The target was a DUF4333 domain-containing protein from Actinomycetota.

Target sequence: MRRIAAATMLAVMPLFTLTGCTGSVPKNEVETQIADQLEAQVGQRPDSIECPGDLEAKEGATMRCTLSAGDTKYGVDVQVTKAEGGKAEFDIQVDDAPMN

Starting minibinder: SDEERIERIVRQFPRRFQPIFRRIIRENRRNGGTAREASAEIARAMRRLRASARERREIERIIFISFIRLYGVNPKKNQ

Modelled complex:
């Protein structure tokens, strides 16, 4: 059964608009957070993470970064799940196959 | 199955490491351990077996990608 999630959007939209402060997370902070999160979860740091730019601090924003592990590179998809005060929580997903 | 996934990962390691890494990963998975814990055990085993710098880099690359898939690591969903 469909829930009344759409009705919730209508009731809350003015508050989000009024209180929302759109910003971005600097490129170097995004790269560091990705590396830190992977190290915390996997026990290994990538050799590097390179993102194309700053990450929009807005729910649903996406960006594709590259990680390097040895001579191999993998794509990393980033999606913002929550954003508040110029900070963002995001999910990451590393490609199954290398780019090179 | 989990065992088939583990074997596909283990076969990527340099042959001399395969038996001990297989045991580490299997026991970690059976006991509900984390990817981080398994990675730490593998790092200790690499030191005991005197892994070369090249072997270490290769092993770390394999772990990094394989454990994300095997453990389903996602910063939000896996704590």
């Amino acid at each position: 059964m469909r829930r009344i999630a759409a009705a919730t959007m209508l009731a809350v939209m003015p508050l989000f608009t009024l209180t929302g402060c759109t910003g971005s997370v600097p490129k170097n902070e995004v790269e560091t957070q990705i590396a830190d999160q992977l190290e915390a979860q996997v026990g290994q740091r990538p050799d590097s993470i390179e993102c194309p730019g700053d990450l929009e601090a807005k729910e649903g924003a996406t960006m594709r970064c590259t990680l390097s592990a040895g001579d191999t590179k993998y794509g990393v998809d980033v999606q913002v799940t929550k954003a508040e005060g110029g900070k963002a929580e995001f999910d990451i997903q590393v490609d199954d196959a290398p780019m090179n | 199955s989990d065992e088939e996934r583990i074997e596909r990962i283990v076969r990527q390691f340099p042959r001399r490491f395969q038996p001990i890494f297989r045991r580490i990963i299997r026991e970690n998975r059976r006991n509900g351990g984390t990817a981080r814990e398994a990675s730490a055990e593998i790092a200790r085993a690499m030191r005991r077996l005197r892994a070369s710098a090249r072997e270490r880099r290769e092993i770390e690359r394999i772990i990094f990608i394989s454990f994300i898939r095997l453990y389903g690591v996602n910063p939000k969903k896996n704590q």

All structures and changes in binding described here were computed, and none was checked by experiment.

The first trial evaluated F64Q with V73Q, and this binder was predicted to bind more weakly than the start. Both mutations exchanged a hydrophobic side chain for a polar amide, one in the binder's fourth helix and one in the loop after it. Neither design had a reliable placement on the target, so the loss could not be traced to contacts. The start remained the working design.

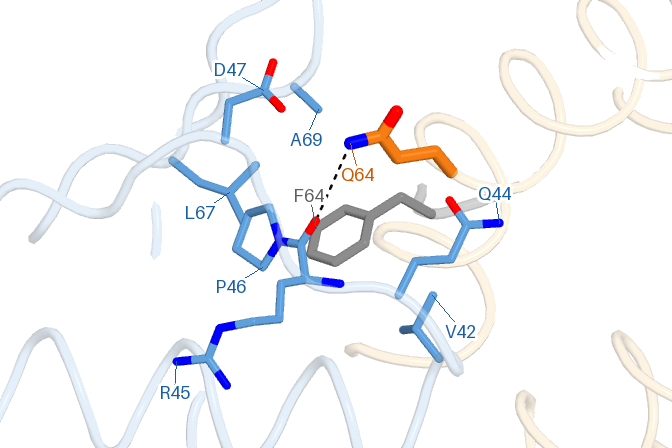
F64Q near target V42, Q44, P46 and L67, with the old side chain in gray, the new one in orange and target residues in blue. Each close-up shows one of several predicted models, with close polar atoms joined by dashes; the text counts only contacts that most of the models share.

R36K with I65P came out about level with the working design in predicted binding. The first mutation kept a positive charge in helix 3, and the second put proline, which usually disrupts helices, into helix 4. With neither binder convincingly docked, the tie was poor evidence that proline was harmless, and the pair was not kept.

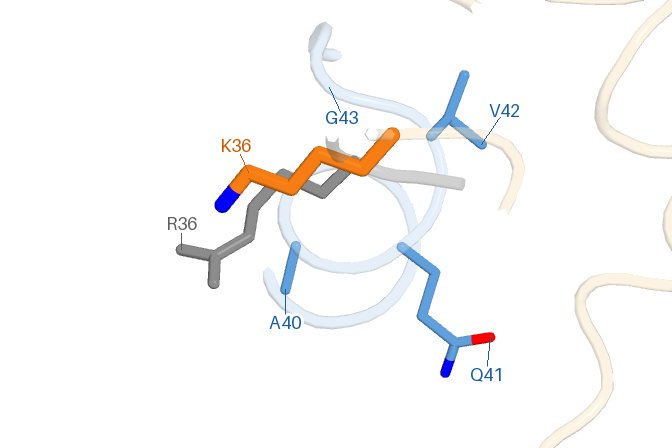
R36K beside target A40, Q41, V42 and G43.

R36L, F64M and I68Y together were expected to weaken binding. Helix 3 lost a charge, while helix 4 traded a ring for a flexible chain at 64 and gained a bulky phenol at 68. The binding mode stayed uncertain, and no one mutation could be blamed.

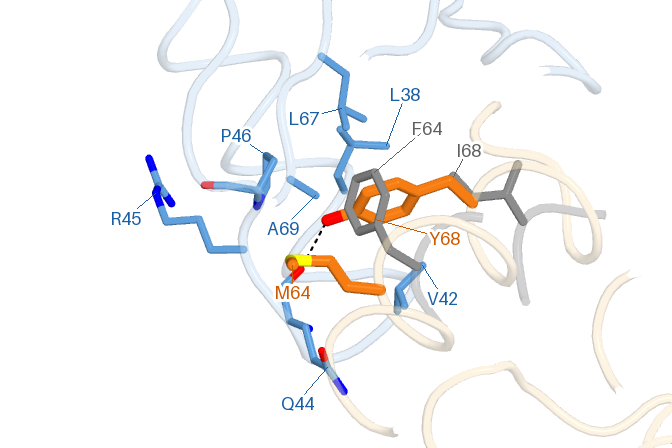
F64M and I68Y with target L38, V42, P46 and L67.

A35Y, F64K and K76Q made a worse binder in the prediction. They enlarged a small side chain in helix 3, charged a hydrophobic position in helix 4 and neutralized a lysine in the binder's tail. There was again no trustworthy interface to inspect.

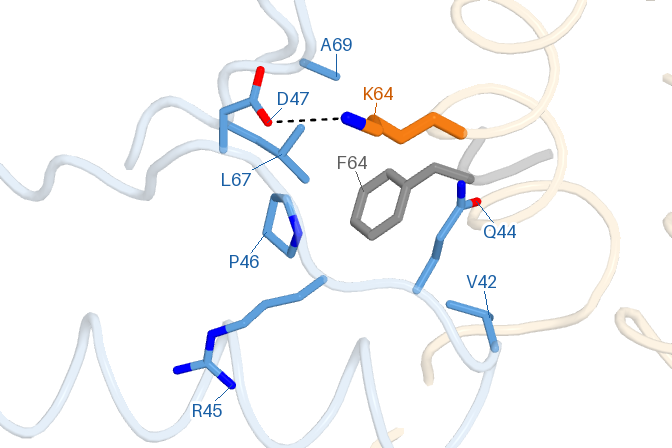
F64K near target Q44, R45, P46, D47 and L67.

For A35Y with E60K, the computed effect on binding was negative. Here the tyrosine was accompanied by a charge reversal in helix 4. A35Y had now appeared in two losing variants, but never alone and never in a well-defined complex.

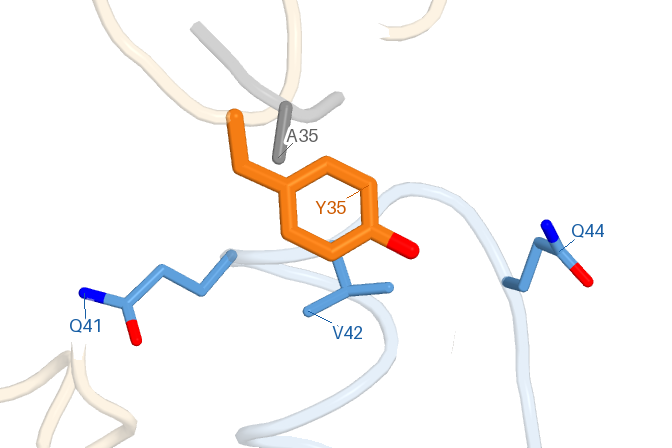
A35Y beside target Q41, V42 and Q44.

F67L with R69K was predicted to bind about as strongly as the working design. These were conservative mutations in helix 4, one staying hydrophobic and the other positive. They did not settle the binder onto the target and were left behind.

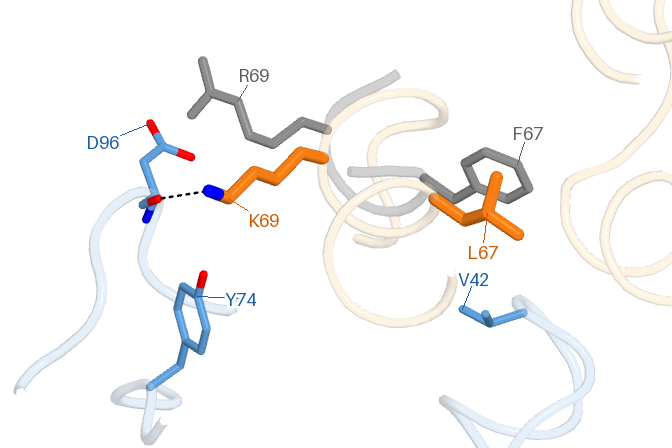
R69K and F67L with target V42, Y74 and D96.

The calculation placed A35E, R36M and E60Q below the working design. The first two made their stretch of helix 3 more negative, and the third removed an acid from helix 4. Without a dependable pose, I could not say whether charge was the cause.

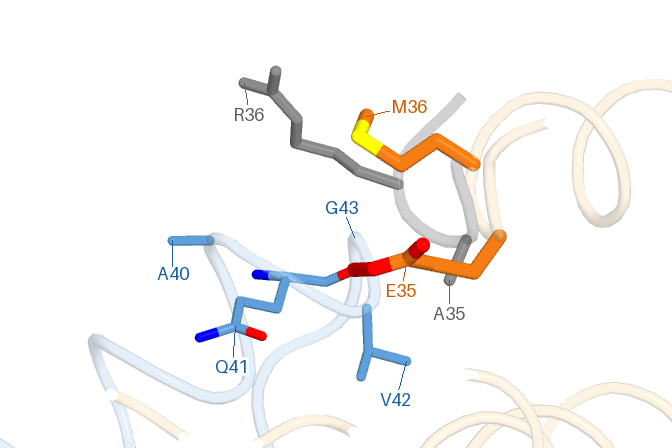
R36M and A35E near target A40 through G43.

A35E, R36F and I65M were expected to weaken binding. This repeated the glutamate at 35, now with an aromatic neighbor, and replaced a branched side chain in helix 4 with an unbranched one. The docking remained unresolved and offered no explanation.

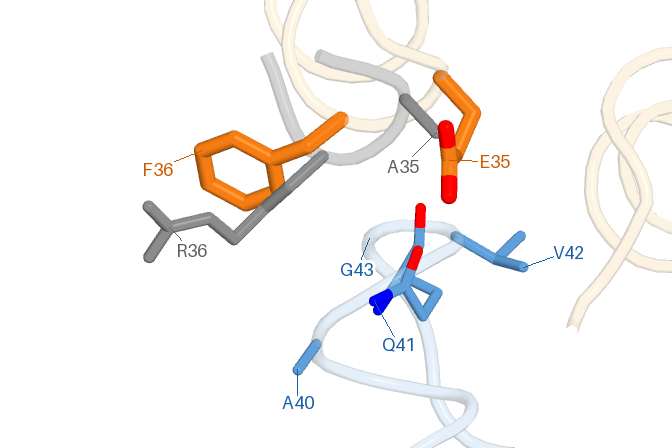
R36F and A35E near target A40 through G43.

E60M with F64H gave a poorer predicted binder. The two positions lay about a turn apart on helix 4, where the first became nonpolar and the second took a smaller, more polar ring. No contacts could be assigned with confidence.

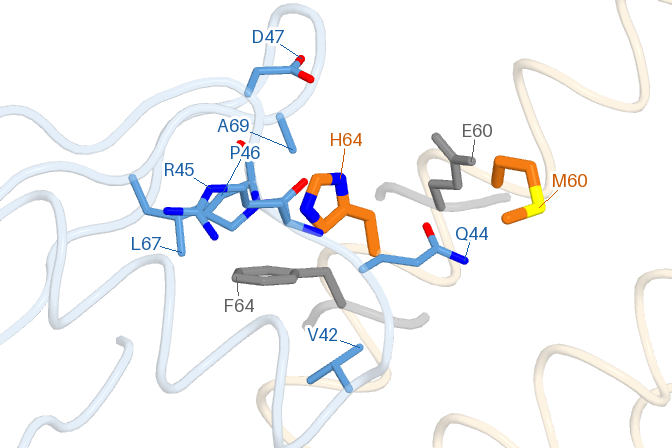
F64H and E60M with target Q44, R45, P46, D47 and L67.

Computed against the working design, I63M, F64K and K76R were unfavorable for binding. The mutations at 63 and 76 preserved chemical character, leaving the lysine at 64 as the most drastic. Every variant lacking F64 had so far fared worse, which hinted that the residue mattered, although each carried other mutations and none had a reliable pose.

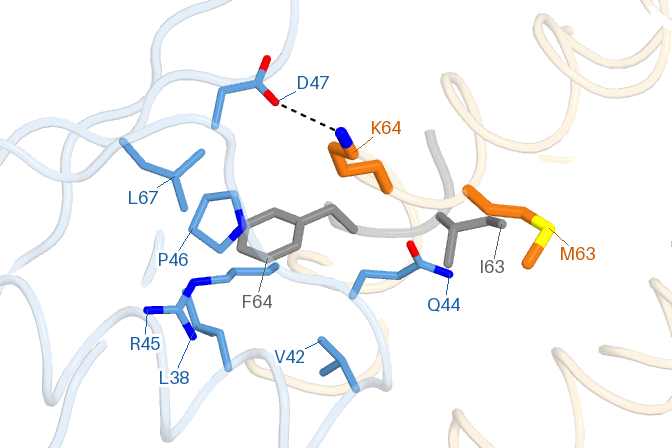
F64K and I63M with target L38, V42, Q44, P46 and L67.

I65L, P75V and K77R produced a binder predicted to bind far more strongly, and it became the working design. Where there had been no credible placement, there was now a defined interface. In helix 4, the binder's L65 rested against target A69 and Y74, nonpolar strand surfaces that suit an aliphatic side chain. In the tail, V75 lay against target D96, which R77 only grazed.

Leucine generally sits more comfortably in a helix than isoleucine does. Replacing proline also frees the backbone and restores an amide hydrogen, which may have helped the tail lie along the target, where the binder's K76 made a main-chain hydrogen bond with target V94. Either could have contributed, but the gain belonged to the three mutations as a set.

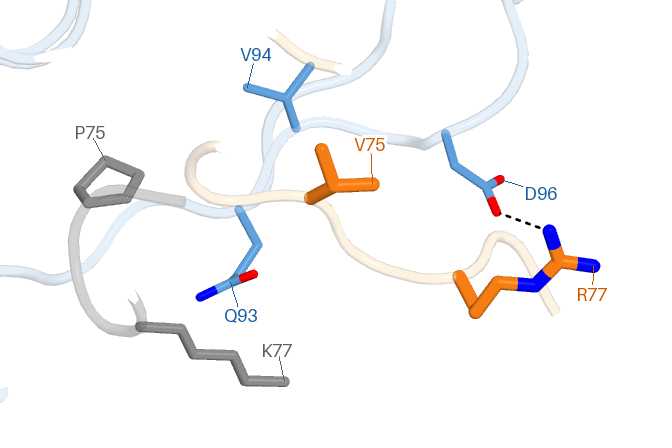
P75V and K77R near target Q93, V94 and D96, with the earlier binder superposed on the variant's pose.

R36Y, L65Y and K76S fell far below the working design in predicted binding, and the defined pose was lost. All three replaced residues had been in contact. The binder's R36 had hydrogen-bonded to the backbone of target E39 and A40, and L65 had sat against target A69 and Y74. The binder's K76 had formed a salt bridge with target D77, leaned on Q93 and paired its backbone with V94, though it also lay close to the like charge of target R64.

Serine could not be expected to reproduce that salt bridge, and tyrosine may have been too bulky at 65 or a poor substitute for arginine's hydrogen-bond donors at 36. The trial did not separate these possibilities.

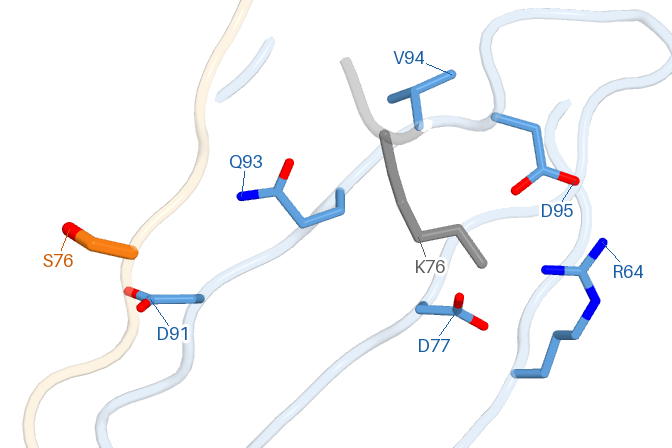
K76S among target R64, D77, Q93 and V94, with the variant superposed on the earlier design's pose.

E60G with R61H was expected to improve binding, and both mutations were carried forward. The binder's E60 had lain against target Q44, which glycine only brushed. R61 had formed a salt bridge with target D47 and touched A69 and G70. Histidine replaced the salt bridge with a hydrogen bond, fitted against D47 as well as A69 and G70, and hydrogen-bonded to the G70 backbone. Elsewhere, the binder's L65 gained contact with target T72, while its R69 lost contact with target D96.

A compact ring that offers both hydrogen bonds and a flat surface may suit this junction of strand and loop better than a long, mobile arginine. Glycine's share was unclear, since it made less contact and is normally costly in a helix.

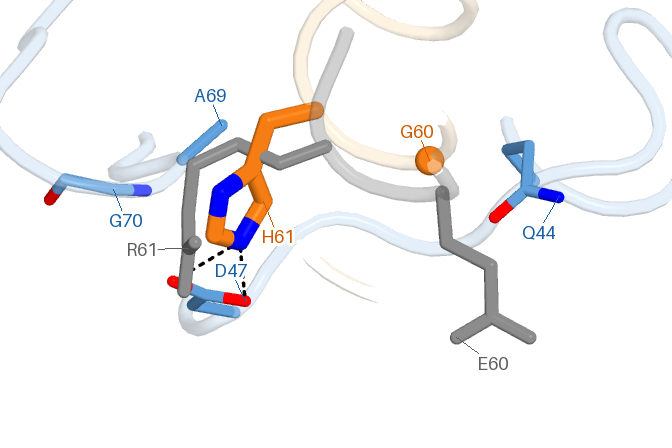
R61H and E60G with target Q44, D47, A69 and G70.

A35G, F64Y and V75F made a far worse binder in the prediction, with no reliable placement left. The binder's A35 had only skimmed target Q41 and V42, and V75 had been in similarly light contact with target V94 and D96. F64, by contrast, had nestled among target L38, Q44, R45, P46 and L67. Tyrosine's hydroxyl may have been hard to accommodate beside those leucines and the proline. Another helical glycine, or a large ring in the tail, could also have done the damage.

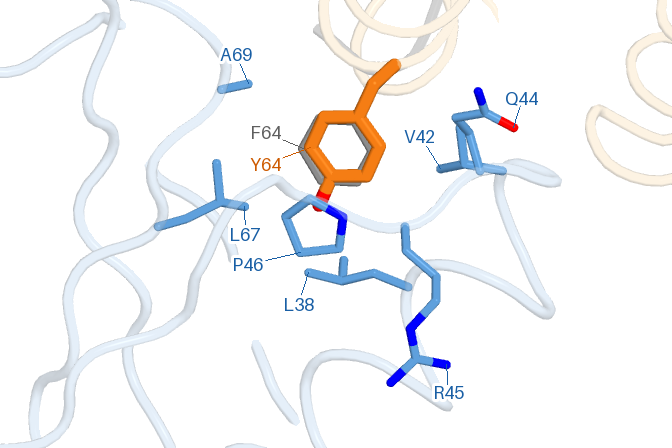
F64Y among target L38, Q44, R45, P46 and L67.

For D2E, E4R and F64L, the computed change in binding was essentially flat. Positions 2 and 4, in helix 1, made no lasting contact with the target before or after. Leucine at 64 kept phenylalanine's contacts with target L38, Q44 and P46 but no longer reached R45 or L67.

The surrounding interface adjusted. The binder's F67 met target V42, I68 met target L38, and the N74 backbone hydrogen-bonded to target Q41. Meanwhile the binder's S39, H61 and L65 lost packing against target G43, G70 and A69, respectively. I took this to mean that a ring was not essential at 64, perhaps because neighbors could compensate for a smaller hydrophobic residue. The working design was unchanged.

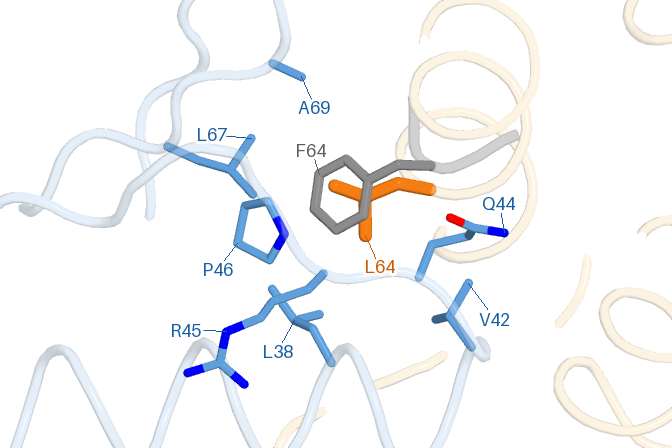
F64L among target L38, Q44, R45, P46 and L67.

H61R with N74R was predicted to bind far more weakly than the working design, and the pose shifted. Arginine at 61 restored the salt bridge with target D47 and still touched G70, but gave up the contact with A69 and the hydrogen bond to the G70 backbone. In the binder's loop, N74 had hydrogen-bonded to target Q41 and the I92 backbone, rested against I92, and paired its main chain with V94. R74 kept only a hydrogen bond from its backbone to Q41. The binder's L65 also came away from target T72.

The short asparagine seemed to tie the target's helix to its strand in a way the longer arginine could not. Since R61 had been compatible with an earlier working design, N74R was the likelier source of so large a loss, though it was not tested alone.

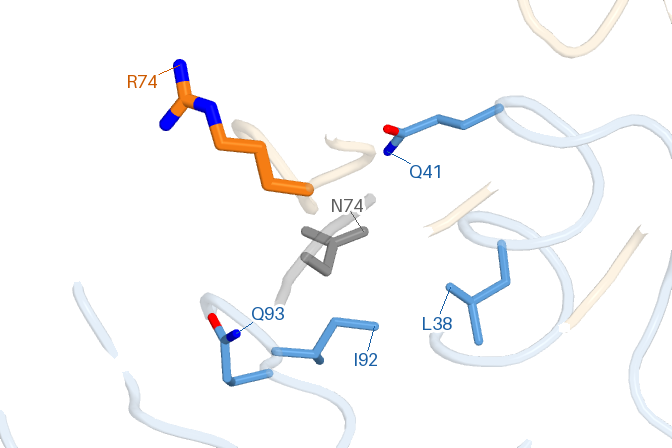
N74R with target L38, Q41, I92 and Q93.

The best design overall came from the thirteenth trial and carried E60G, R61H, I65L, P75V and K77R. It had a confidently modelled interface and was predicted to bind far better than the start.

Final sequence: SDEERIERIVRQFPRRFQPIFRRIIRENRRNGGTAREASAEIARAMRRLRASARERREIGHIIFLSFIRLYGVNVKRNQ

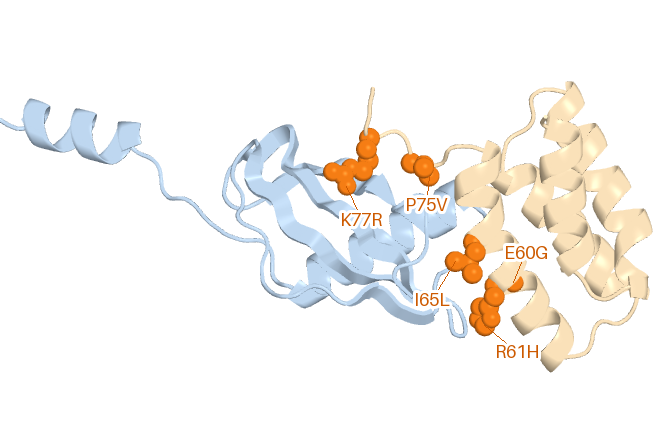
The final complex, with the target in pale blue, the binder in pale orange and side chains differing from the start as orange spheres.

Against this target, the predictions favored a hydrophobic face on helix 4 with short polar residues at its edges. Binder position 64 was best served by phenylalanine, or about equally by leucine, against target L38, Q44 and P46. Leucine at 65 covered target A69, T72 and Y74. The binder's I63, I68 and V73 extended the packing to target Q44, to V94, and to Q41 and V42, respectively.

For polar anchors, the models favored histidine at 61 for target D47 and G70, and asparagine at 74 for target Q41, I92 and V94, with a tail that had valine in place of proline at 75. From helix 3, the backbone of R36 bonded to target Q41, and S39 to the backbone of target V42.

The predictions argued against polar or charged residues, tyrosine or methionine at 64, tyrosine at 65, arginine at 74, bulky hydrophobic residues at 36 and replacing alanine at 35. Each of these was tried only alongside other mutations, so they stand as cautions from the models and not as isolated effects.